Designing a nanobody against a Deinococcus PsbP C-terminal domain-containing protein

Target, a PsbP C-terminal domain-containing protein from Deinococcus (possibly one domain of it): MKTETPALTTRLLRVPLLLAPLVLAPLAQAAGTVRVSDPKLPFSVTLPSSWVGVNFKDGLSGVSLASQAKSPAALMRFTFIPKQGKTLNLKSEFMGFEQAVRQGGATLKLVSEKPATYGGVGGLTHTYDLTQKGKTLRMQIWFGNGSKNFYNFQLTDQSSTFAKRQPQFTAALASVKFK

Starting nanobody, numbered sequentially along the chain: QVQLQESGGGLVQAGGSLRLSCAASGGLFGAYAMAWFRQAPGKAREFAAGINANGSSTDYEDSVKGRFTISRDNAKNTMYLQMNSLKPEDTAVYYCAARFNFWLPSDNPRELFHYWGKGTQVTVSS

Here is the predicted structure of the unmutated complex.
């Protein structure tokens, strides 16, 4: 009667040692990043260094990146607008965005709405599926309600590749420090 | 959400000048690209001038280039159109328009304006 042997015969069930690679995955993603900090930005953020800077020439203040120089590419934007003392309703800002996209002829579906706080700034995240001209995109947009600024941080990609890019955006959001 | 109100239209002799203003309310003005469109009697509405969100880049239809100047003052939530050397052909209803630039790039930056004012009449007499 050797029933008290402490799991010696159950070593086959103890193969979870190889299941702790989650610690290694963050290190691999942290490699190949750059800290962006500029006196003209009201925040600093850590971004993938393999992405390339983009100037949309739209006059918005912030940092914009593409996953590669050629289309199709994922787009990551970190922009801000001074509030000038105005009080904002983030749901109303999203409703305005949705109306504008639909007026442009795109089909837009809200996938989720979640409160989210980054760097101590509270906000609201919307994820959308967007279809236009046979292309299917996913957008994750965080509107942040800072004391002095409205923030718009977003990731846009083809729906089929969005999940591959989302961890880089999540890491960037987690790294944000507001000044 | 943004609401737009034009002012400054009127009657002017050919060769004269007018300055149009577009006041914005109900949103963050600095988030929008802005434009002036015009509609002459019996014609389609057409782009006249555009300006990006911080004013660093402007765009003009050929027929007004060199005579019209678009500008904006984001601290005052106002866009302007200075119209010099006016011609009878400039007679039109002038509309200010806004596009929210946090969304998608446009295939045609002179199109896809989502918010419109009610217009102001400009009449240029000989």
């Amino acid at each position: 009667m050797k029933t008290e042997t402490p799991a010696l015969t159950t070593r086959l069930l103890r193969v979870p040692l190889l299941l702790a690679p989650l610690v290694l995955a963050p290190l691999a993603q942290a490699a190949g990043t750059v800290r962006v900090s500029d006196p003209k930005l009201p925040f600093s953020v850590t971004l993938p260094s393999s992405w390339v800077g983009v100037n949309f020439k739209d006059g918005l203040s912030g940092v914009s990146l593409a996953s590669q120089a050629k289309s199709p590419a994922a787009l990551m934007r970190f922009t801000f607008i001074p509030k000038q003392g105005k009080t904002l309703n983030l749901k109303s800002e999203f409703m305005g965005f949705e109306q504008a996209v639909r007026q442009g002829g795109a089909t837009l579906k809200l996938v989720s709405e979640k409160p989210a706080t980054y760097g101590g700034v509270g906000g609201l995240t919307h994820t959308y599926d967007l279809t236009q001209k046979g292309k299917t995109l996913r957008m994750q947009i965080w509107f942040g309600n800072g004391s002095k600024n409205f923030y718009n941080f977003q990731l846009t990609d083809q729906s089929s590749t969005f999940a591959k890019r989302q961890p880089q955006f999540t890491a960037a959001l987690a790294s944000v420090k507001f000044k | 959400q943004v609401q737009l109100q034009e002012s400054g239209g009127g009657l002017v002799q050919a060769g004269g000048s007018l300055r149009l203003s577009c006041a914005a309310s109900g949103g963050l003005f600095g988030a929008y690209a802005m434009a002036w469109f015009r509609q002459a009697p019996g014609k389609a509405r057409e782009f006249a001038a555009g300006i990006n969100a911080n004013g660093s880049s402007t765009d003009y239809e050929d027929s007004v280039k060199g005579r019209f100047t678009i500008s904006r003052d984001n601290a005052k939530n106002t866009m302007y159109l200075q119209m010099n050397s006016l011609k009878p052909e400039d007679t039109a209803v002038y509309y200010c328009a806004a596009r929210f630039n946090f969304w998608l790039p446009s295939d045609n930056p002179r199109e896809l304006f989502h918010y419109w004012g009610k217009g102001t009449q400009v009449t240029v007499s000989s």

All structures and binding effects described here are computed predictions, and none has been measured.

Problem: How does the starting design, the first parent, respond to G27M in CDR1, S56N in CDR2 and F102I in CDR3?

Solution: Predicted binding is greatly reduced, and the variant has no reliable pose. In the parent, the backbone of G27 hydrogen-bonds to target K86, and S56 only grazes target G59. F102 rests against target F150 and makes a backbone hydrogen bond to target Q154. Losing glycine's flexibility or the aromatic ring could matter, but the replacements cannot be judged separately.

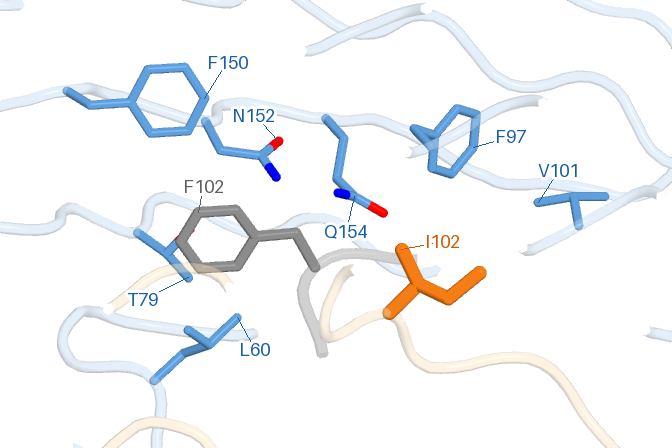
The F102I site with target residues including F97, F150 and Q154, with the old side chain gray, the new one orange and the target blue. In every panel, a dashed line is a polar contact in that particular model; only those that persist from model to model count as bonds in the text.

Problem: What does the conservative replacement L28V do in CDR1?

Solution: The variant underperforms badly in silico. L28 lies against target I81, K83, L88 and F150, whereas valine yields no dependable binding mode. Valine is shorter and branches closer to the backbone, so this largely hydrophobic patch probably needs leucine's reach.

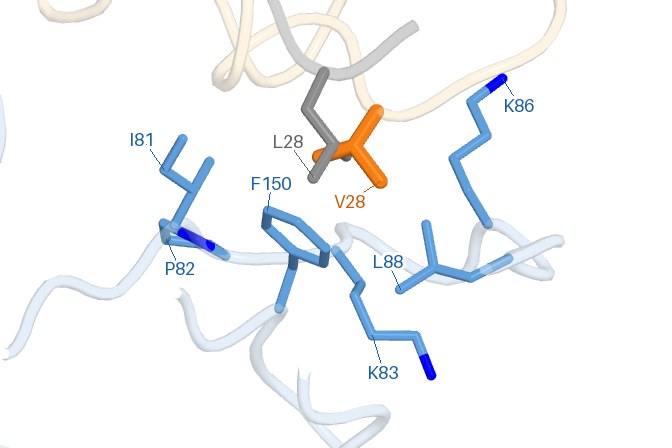
L28V with target I81, K83, L88 and F150.

Problem: Can CDR2 accommodate N54L?

Solution: The replacement is predicted to be strongly deleterious. N54 touches target G59 and hydrogen-bonds to its backbone. Leucine is similar in size but its side chain cannot make that bond, which may explain why the complex can no longer be modelled with confidence.

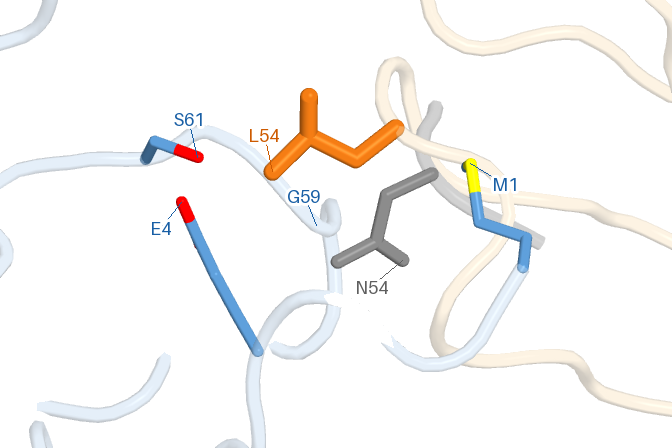
N54L near target G59 and S61.

Problem: What follows from F113L in CDR3?

Solution: The variant ranks worse. F113 has no consistent contact with the target, and L113 only brushes target Q103. These contacts do not explain the decline, so the parent stands.

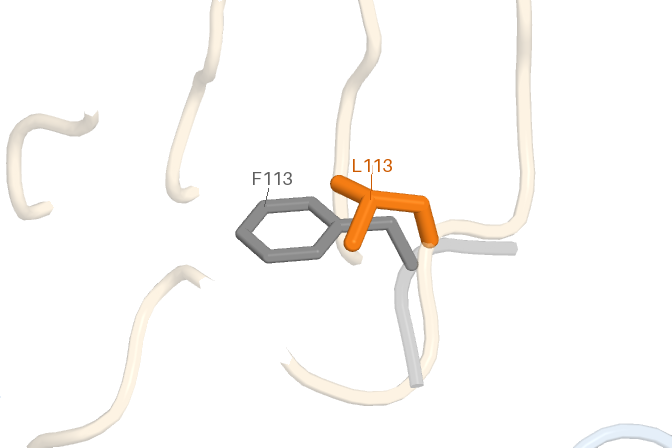
F113L, with no target residue close enough to be drawn.

Problem: How does G30I in CDR1 fare together with W103F and H114M in CDR3?

Solution: The modelled interface deteriorates. G30 only skims target L60 and I81, while I30 meets target P82 and Q84. W103 lies against target F97; F103 keeps that partner, adds target E93, F94, I141 and F143, and makes a backbone hydrogen bond to target Q154. M114 contacts the target helix at G96, F97 and A100 but lacks the hydrogen bond from H114 to the A100 backbone.

The nanobody also shifts, gaining a hydrogen bond from its Y32 to target E93 and losing one from its N74 backbone to target Q84. More contacts need not mean a better design, though no single replacement can be blamed here.

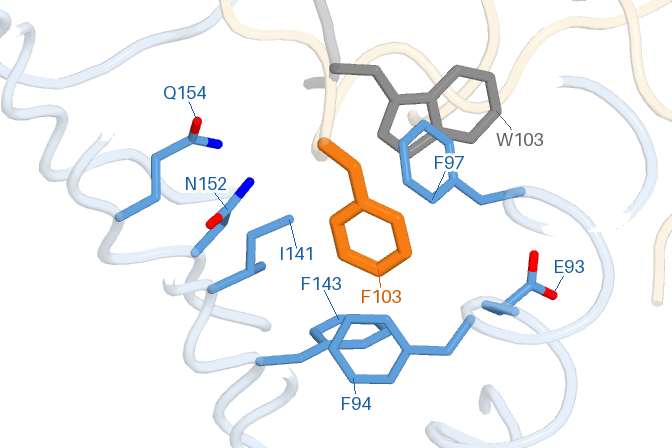
W103F with target E93, F94, F97, I141 and F143.

Problem: What happens when L112K puts a positive charge in CDR3?

Solution: Predicted binding is sharply reduced. L112 makes only a glancing contact with target G104, yet lysine leaves no credible pose. So light a contact explains little; perhaps leucine helps support the loop itself.

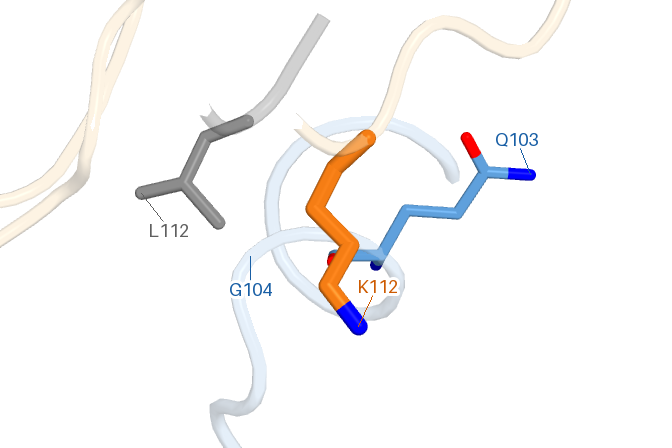
L112K beside target Q103 and G104.

Problem: Does removing a hydroxyl group with Y115F matter in CDR3?

Solution: The variant underperforms its parent in silico. Y115 grazes target G96, while F115 settles against target A100. The pose moves and binder L28 loses touch with target I81, so the cost may arise away from the replacement.

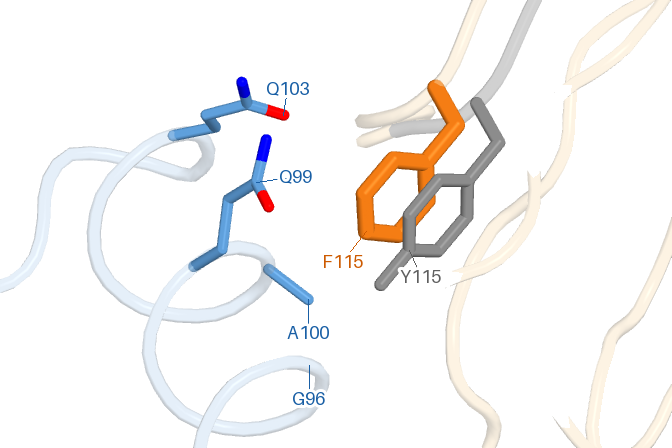
Y115F with target G96, Q99, A100 and Q103.

Problem: What is the combined effect of N101L, F102W and S106G in CDR3?

Solution: The variant ranks better and becomes the parent. L101 keeps asparagine's contacts with target D58 and L60, and may suit the hydrophobic L60 better. W102 has no persistent contact, giving up those of F102 with target F150 and Q154, and position 106 stays off the target. Elsewhere, the backbone of binder A75 gains a hydrogen bond to target Q84, and binder L112 meets target Q103. All three replacements carry forward, with the credit unassigned.

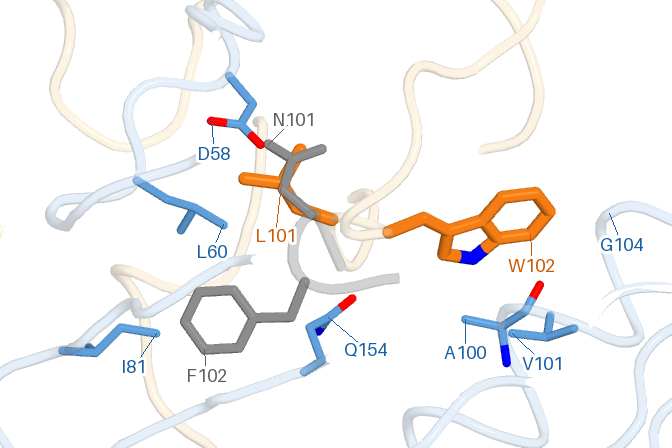
N101L and F102W with target residues including D58, L60, I81 and Q154.

Problem: What if L101N and W102F restore two original CDR3 residues, alongside F113Y?

Solution: The modelled interface deteriorates markedly. N101 retains target D58 and L60 and adds a hydrogen bond to the D58 backbone. F102 finds target F97, V101 and M139, while Y113, like phenylalanine, makes no lasting contact. The pose shifts, and the binder loses its A75, P105 and L112 contacts with target Q84, F56 and Q103, respectively. This is consistent with L101 and W102 being useful, but F113Y clouds the comparison.

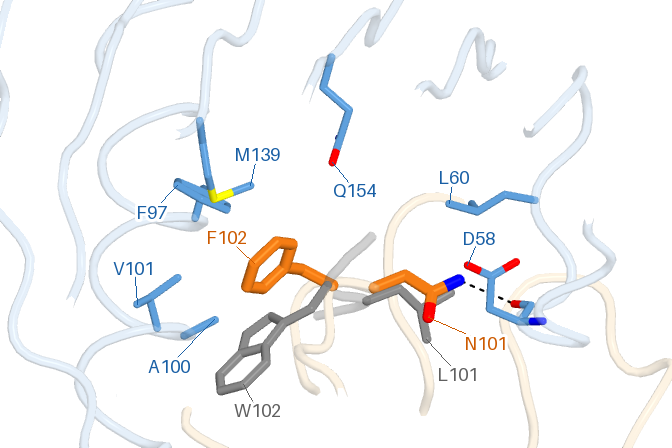
L101N and W102F with target D58, L60, F97, V101 and M139.

Problem: How does N52K affect CDR2?

Solution: The variant ranks far worse, with no trustworthy pose. N52 hydrogen-bonds to the backbone of target K57 and sits against target D58 and G59. Although lysine might seem a good partner for D58, the site appears to prefer a short amide that fits against the backbone.

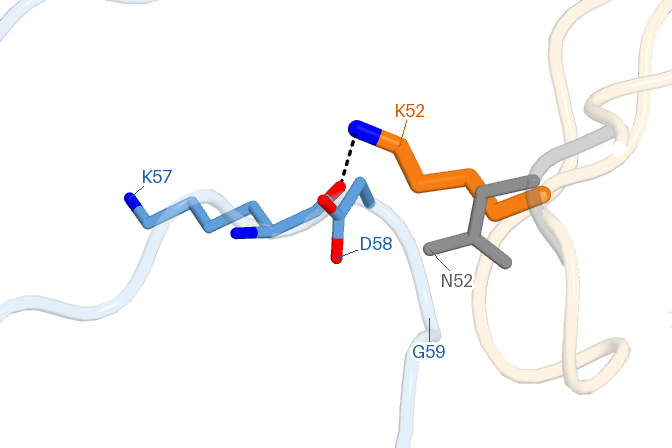
N52K beside target K57, D58 and G59.

Problem: What does the smaller side chain of W102V do in CDR3?

Solution: Predicted binding is reduced. Valine touches target F97, where tryptophan has no stable partner, and binder Y115 gains a hydrogen bond to target Q99. However, binder P105 trades target F56 for L137, and the A75 and L112 contacts with target Q84 and Q103 disappear. Tryptophan's bulk may help position the loop.

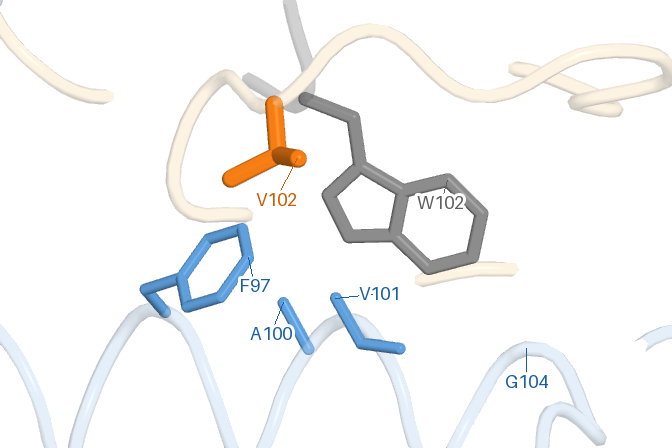
W102V with target F97, A100, V101 and G104.

Problem: How do A53P and N54H in CDR2 combine with L101A in CDR3?

Solution: The set is predicted to be highly deleterious, and no convincing complex emerges. In the parent, A53 pairs backbone to backbone with target D58, N54 hydrogen-bonds to target G59, and L101 contacts target D58 and L60. Proline lacks a backbone NH, histidine changes the hydrogen-bond geometry, and alanine has little reach. Any of these could disturb the grip on this target loop.

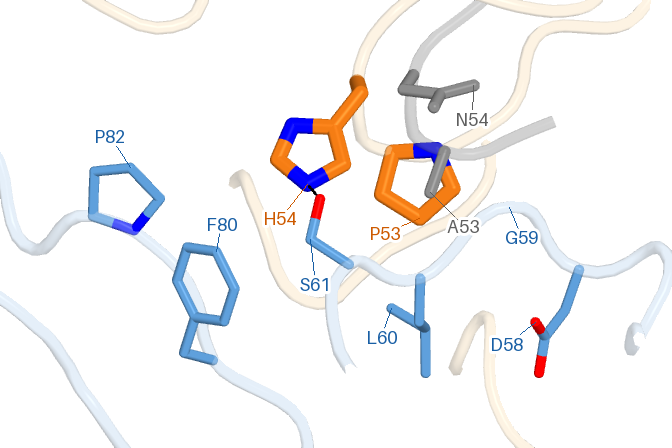
A53P and N54H with target D58, G59, L60 and S61.

Problem: What comes of adding a hydroxyl group in CDR3 with F100Y?

Solution: The variant outperforms the parent in silico and takes its place. Both rings lie against target F97 and A100. Binder L112 loses target Q103, but binder W102 now hydrogen-bonds to target T79 and sits among target I81, F143, F150 and N152. The hydroxyl has no identified partner, so it may act indirectly by changing how CDR3 is seated.

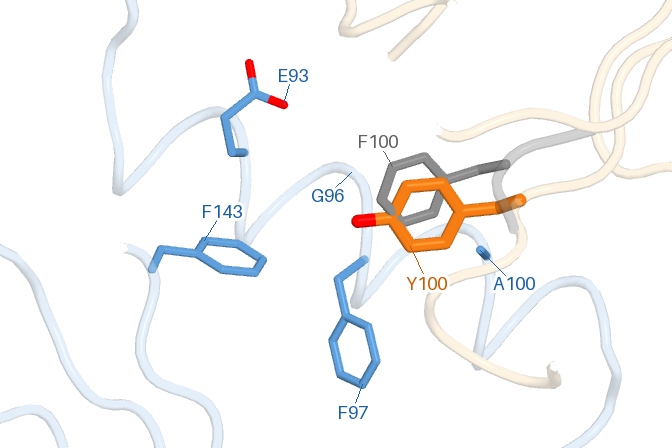
F100Y with target E93, G96, F97, A100 and F143.

Problem: How does a larger side chain, A53L, suit CDR2?

Solution: The variant underperforms by a wide margin in silico. Leucine preserves alanine's backbone hydrogen bond to target D58 and its contacts with target G59 and L60. Yet the pose changes: binder L101 leaves target L60, and binder W102 loses target T79 and I81. The extra bulk plausibly pushes CDR3 out of place.

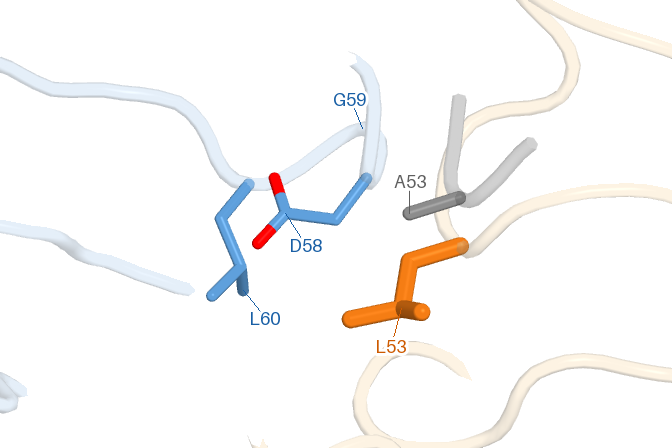
A53L beside target D58, G59 and L60.

Problem: What results from G30S in CDR1 with W102F and L112P in CDR3?

Solution: The variant ranks worse. S30, like glycine, hardly engages the target, and P112 loses leucine's contact with target G104. F102 occupies much the same site as tryptophan, but its backbone hydrogen bond moves from target Q154 to N152, and it has no ring NH to offer target T79. The pose shifts and binder Y100 loses target A100. The missing T79 bond is one possible cause, though the replacements are not separated.

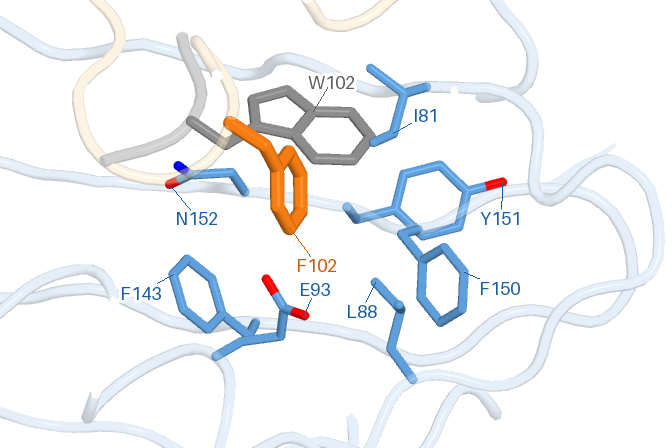
W102F, with the old binder laid onto the new pose, among target I81, F143, F150 and N152.

Problem: What does P105D do to CDR3?

Solution: Predicted binding is essentially unchanged, and the parent is kept. P105 rests on target F56, whereas aspartate only grazes target Q132. Binder L104 takes up contact with F56, which may offset the loss.

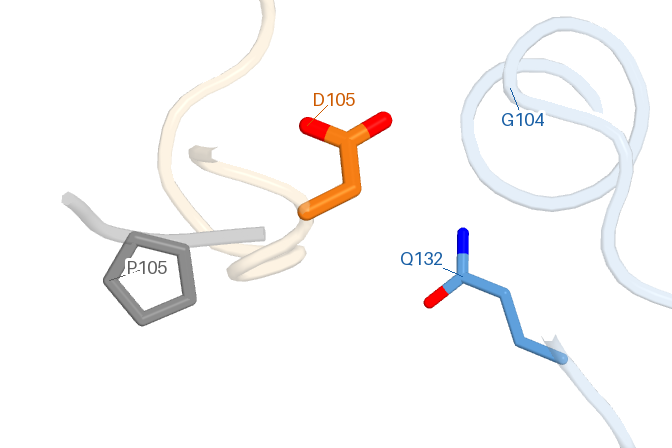
P105D, with the old binder laid onto the new pose, near target G104 and Q132.

Problem: How does CDR3 respond to Y115K?

Solution: The replacement is predicted to be about neutral and is not carried forward. Y115 lies against target Q99, which lysine only brushes. That contact seems to contribute little in this parent.

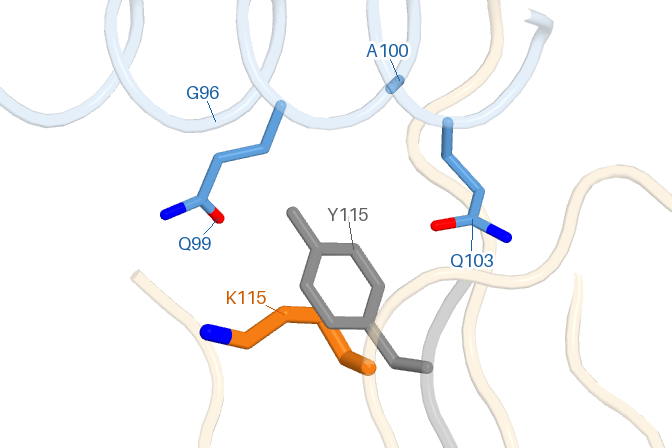
Y115K with target G96, Q99, A100 and Q103.

Problem: What does F113L do in the present parent, with its altered CDR3?

Solution: The modelled interface improves, and the replacement is kept. Neither side chain holds a contact with the target. However, the backbone of binder L101 gains a hydrogen bond to target R77, and binder Y115 now touches target A100 and hydrogen-bonds to its backbone. The same replacement ranked worse in the starting design, suggesting an indirect effect that depends on the rest of the loop.

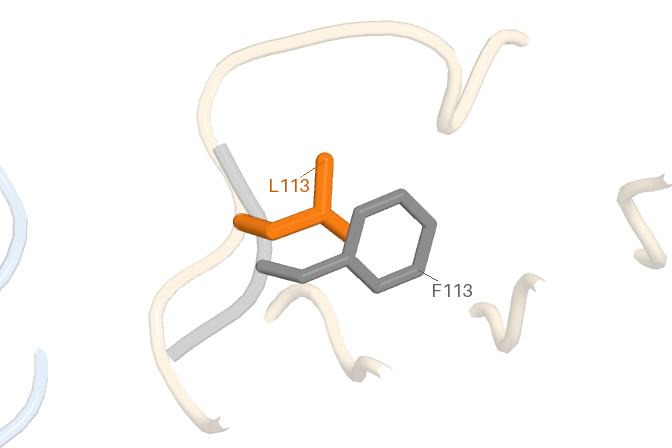
F113L in this parent, with no target residue near enough to be drawn.

The best design overall carries F100Y, N101L, F102W, S106G and F113L, all in CDR3. It ranks far better than the start, and its interface is predicted with confidence.

Final sequence: QVQLQESGGGLVQAGGSLRLSCAASGGLFGAYAMAWFRQAPGKAREFAAGINANGSSTDYEDSVKGRFTISRDNAKNTMYLQMNSLKPEDTAVYYCAARYLWWLPGDNPRELLHYWGKGTQVTVSS

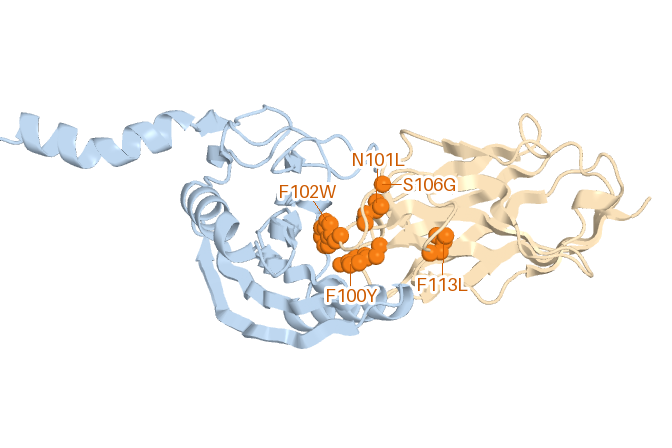
The whole final complex, with the target pale blue, the binder pale orange and the side chains that differ from the start as orange spheres.

For this target, the predictions favor aromatic CDR3 residues against its helix and strands. Binder Y100 meets target F97 and A100, while W103 covers target F97, V101, L130 and M139. Binder W102 fills the site around target I81, F143 and F150 and hydrogen-bonds to target T79 and Q154. In CDR1, position 28 favors leucine's reach toward target I81, L88 and F150.

Along the target loop from K57 to L60, the predictions favor compact residues and backbone hydrogen bonds: asparagine at binder 52 and 54 and alanine at 53, supported by L101. Binder 105 tolerates aspartate and 115 tolerates lysine, while leucine at 113 helps only in the remodelled CDR3. The predictions argue against valine at 28 or 102, lysine at 52 or 112, leucine at 53 or 54, and, at least in the starting design, phenylalanine at 115. They also favor preserving the overall pose over collecting contacts, since every variant seen to shift it ranks below its parent.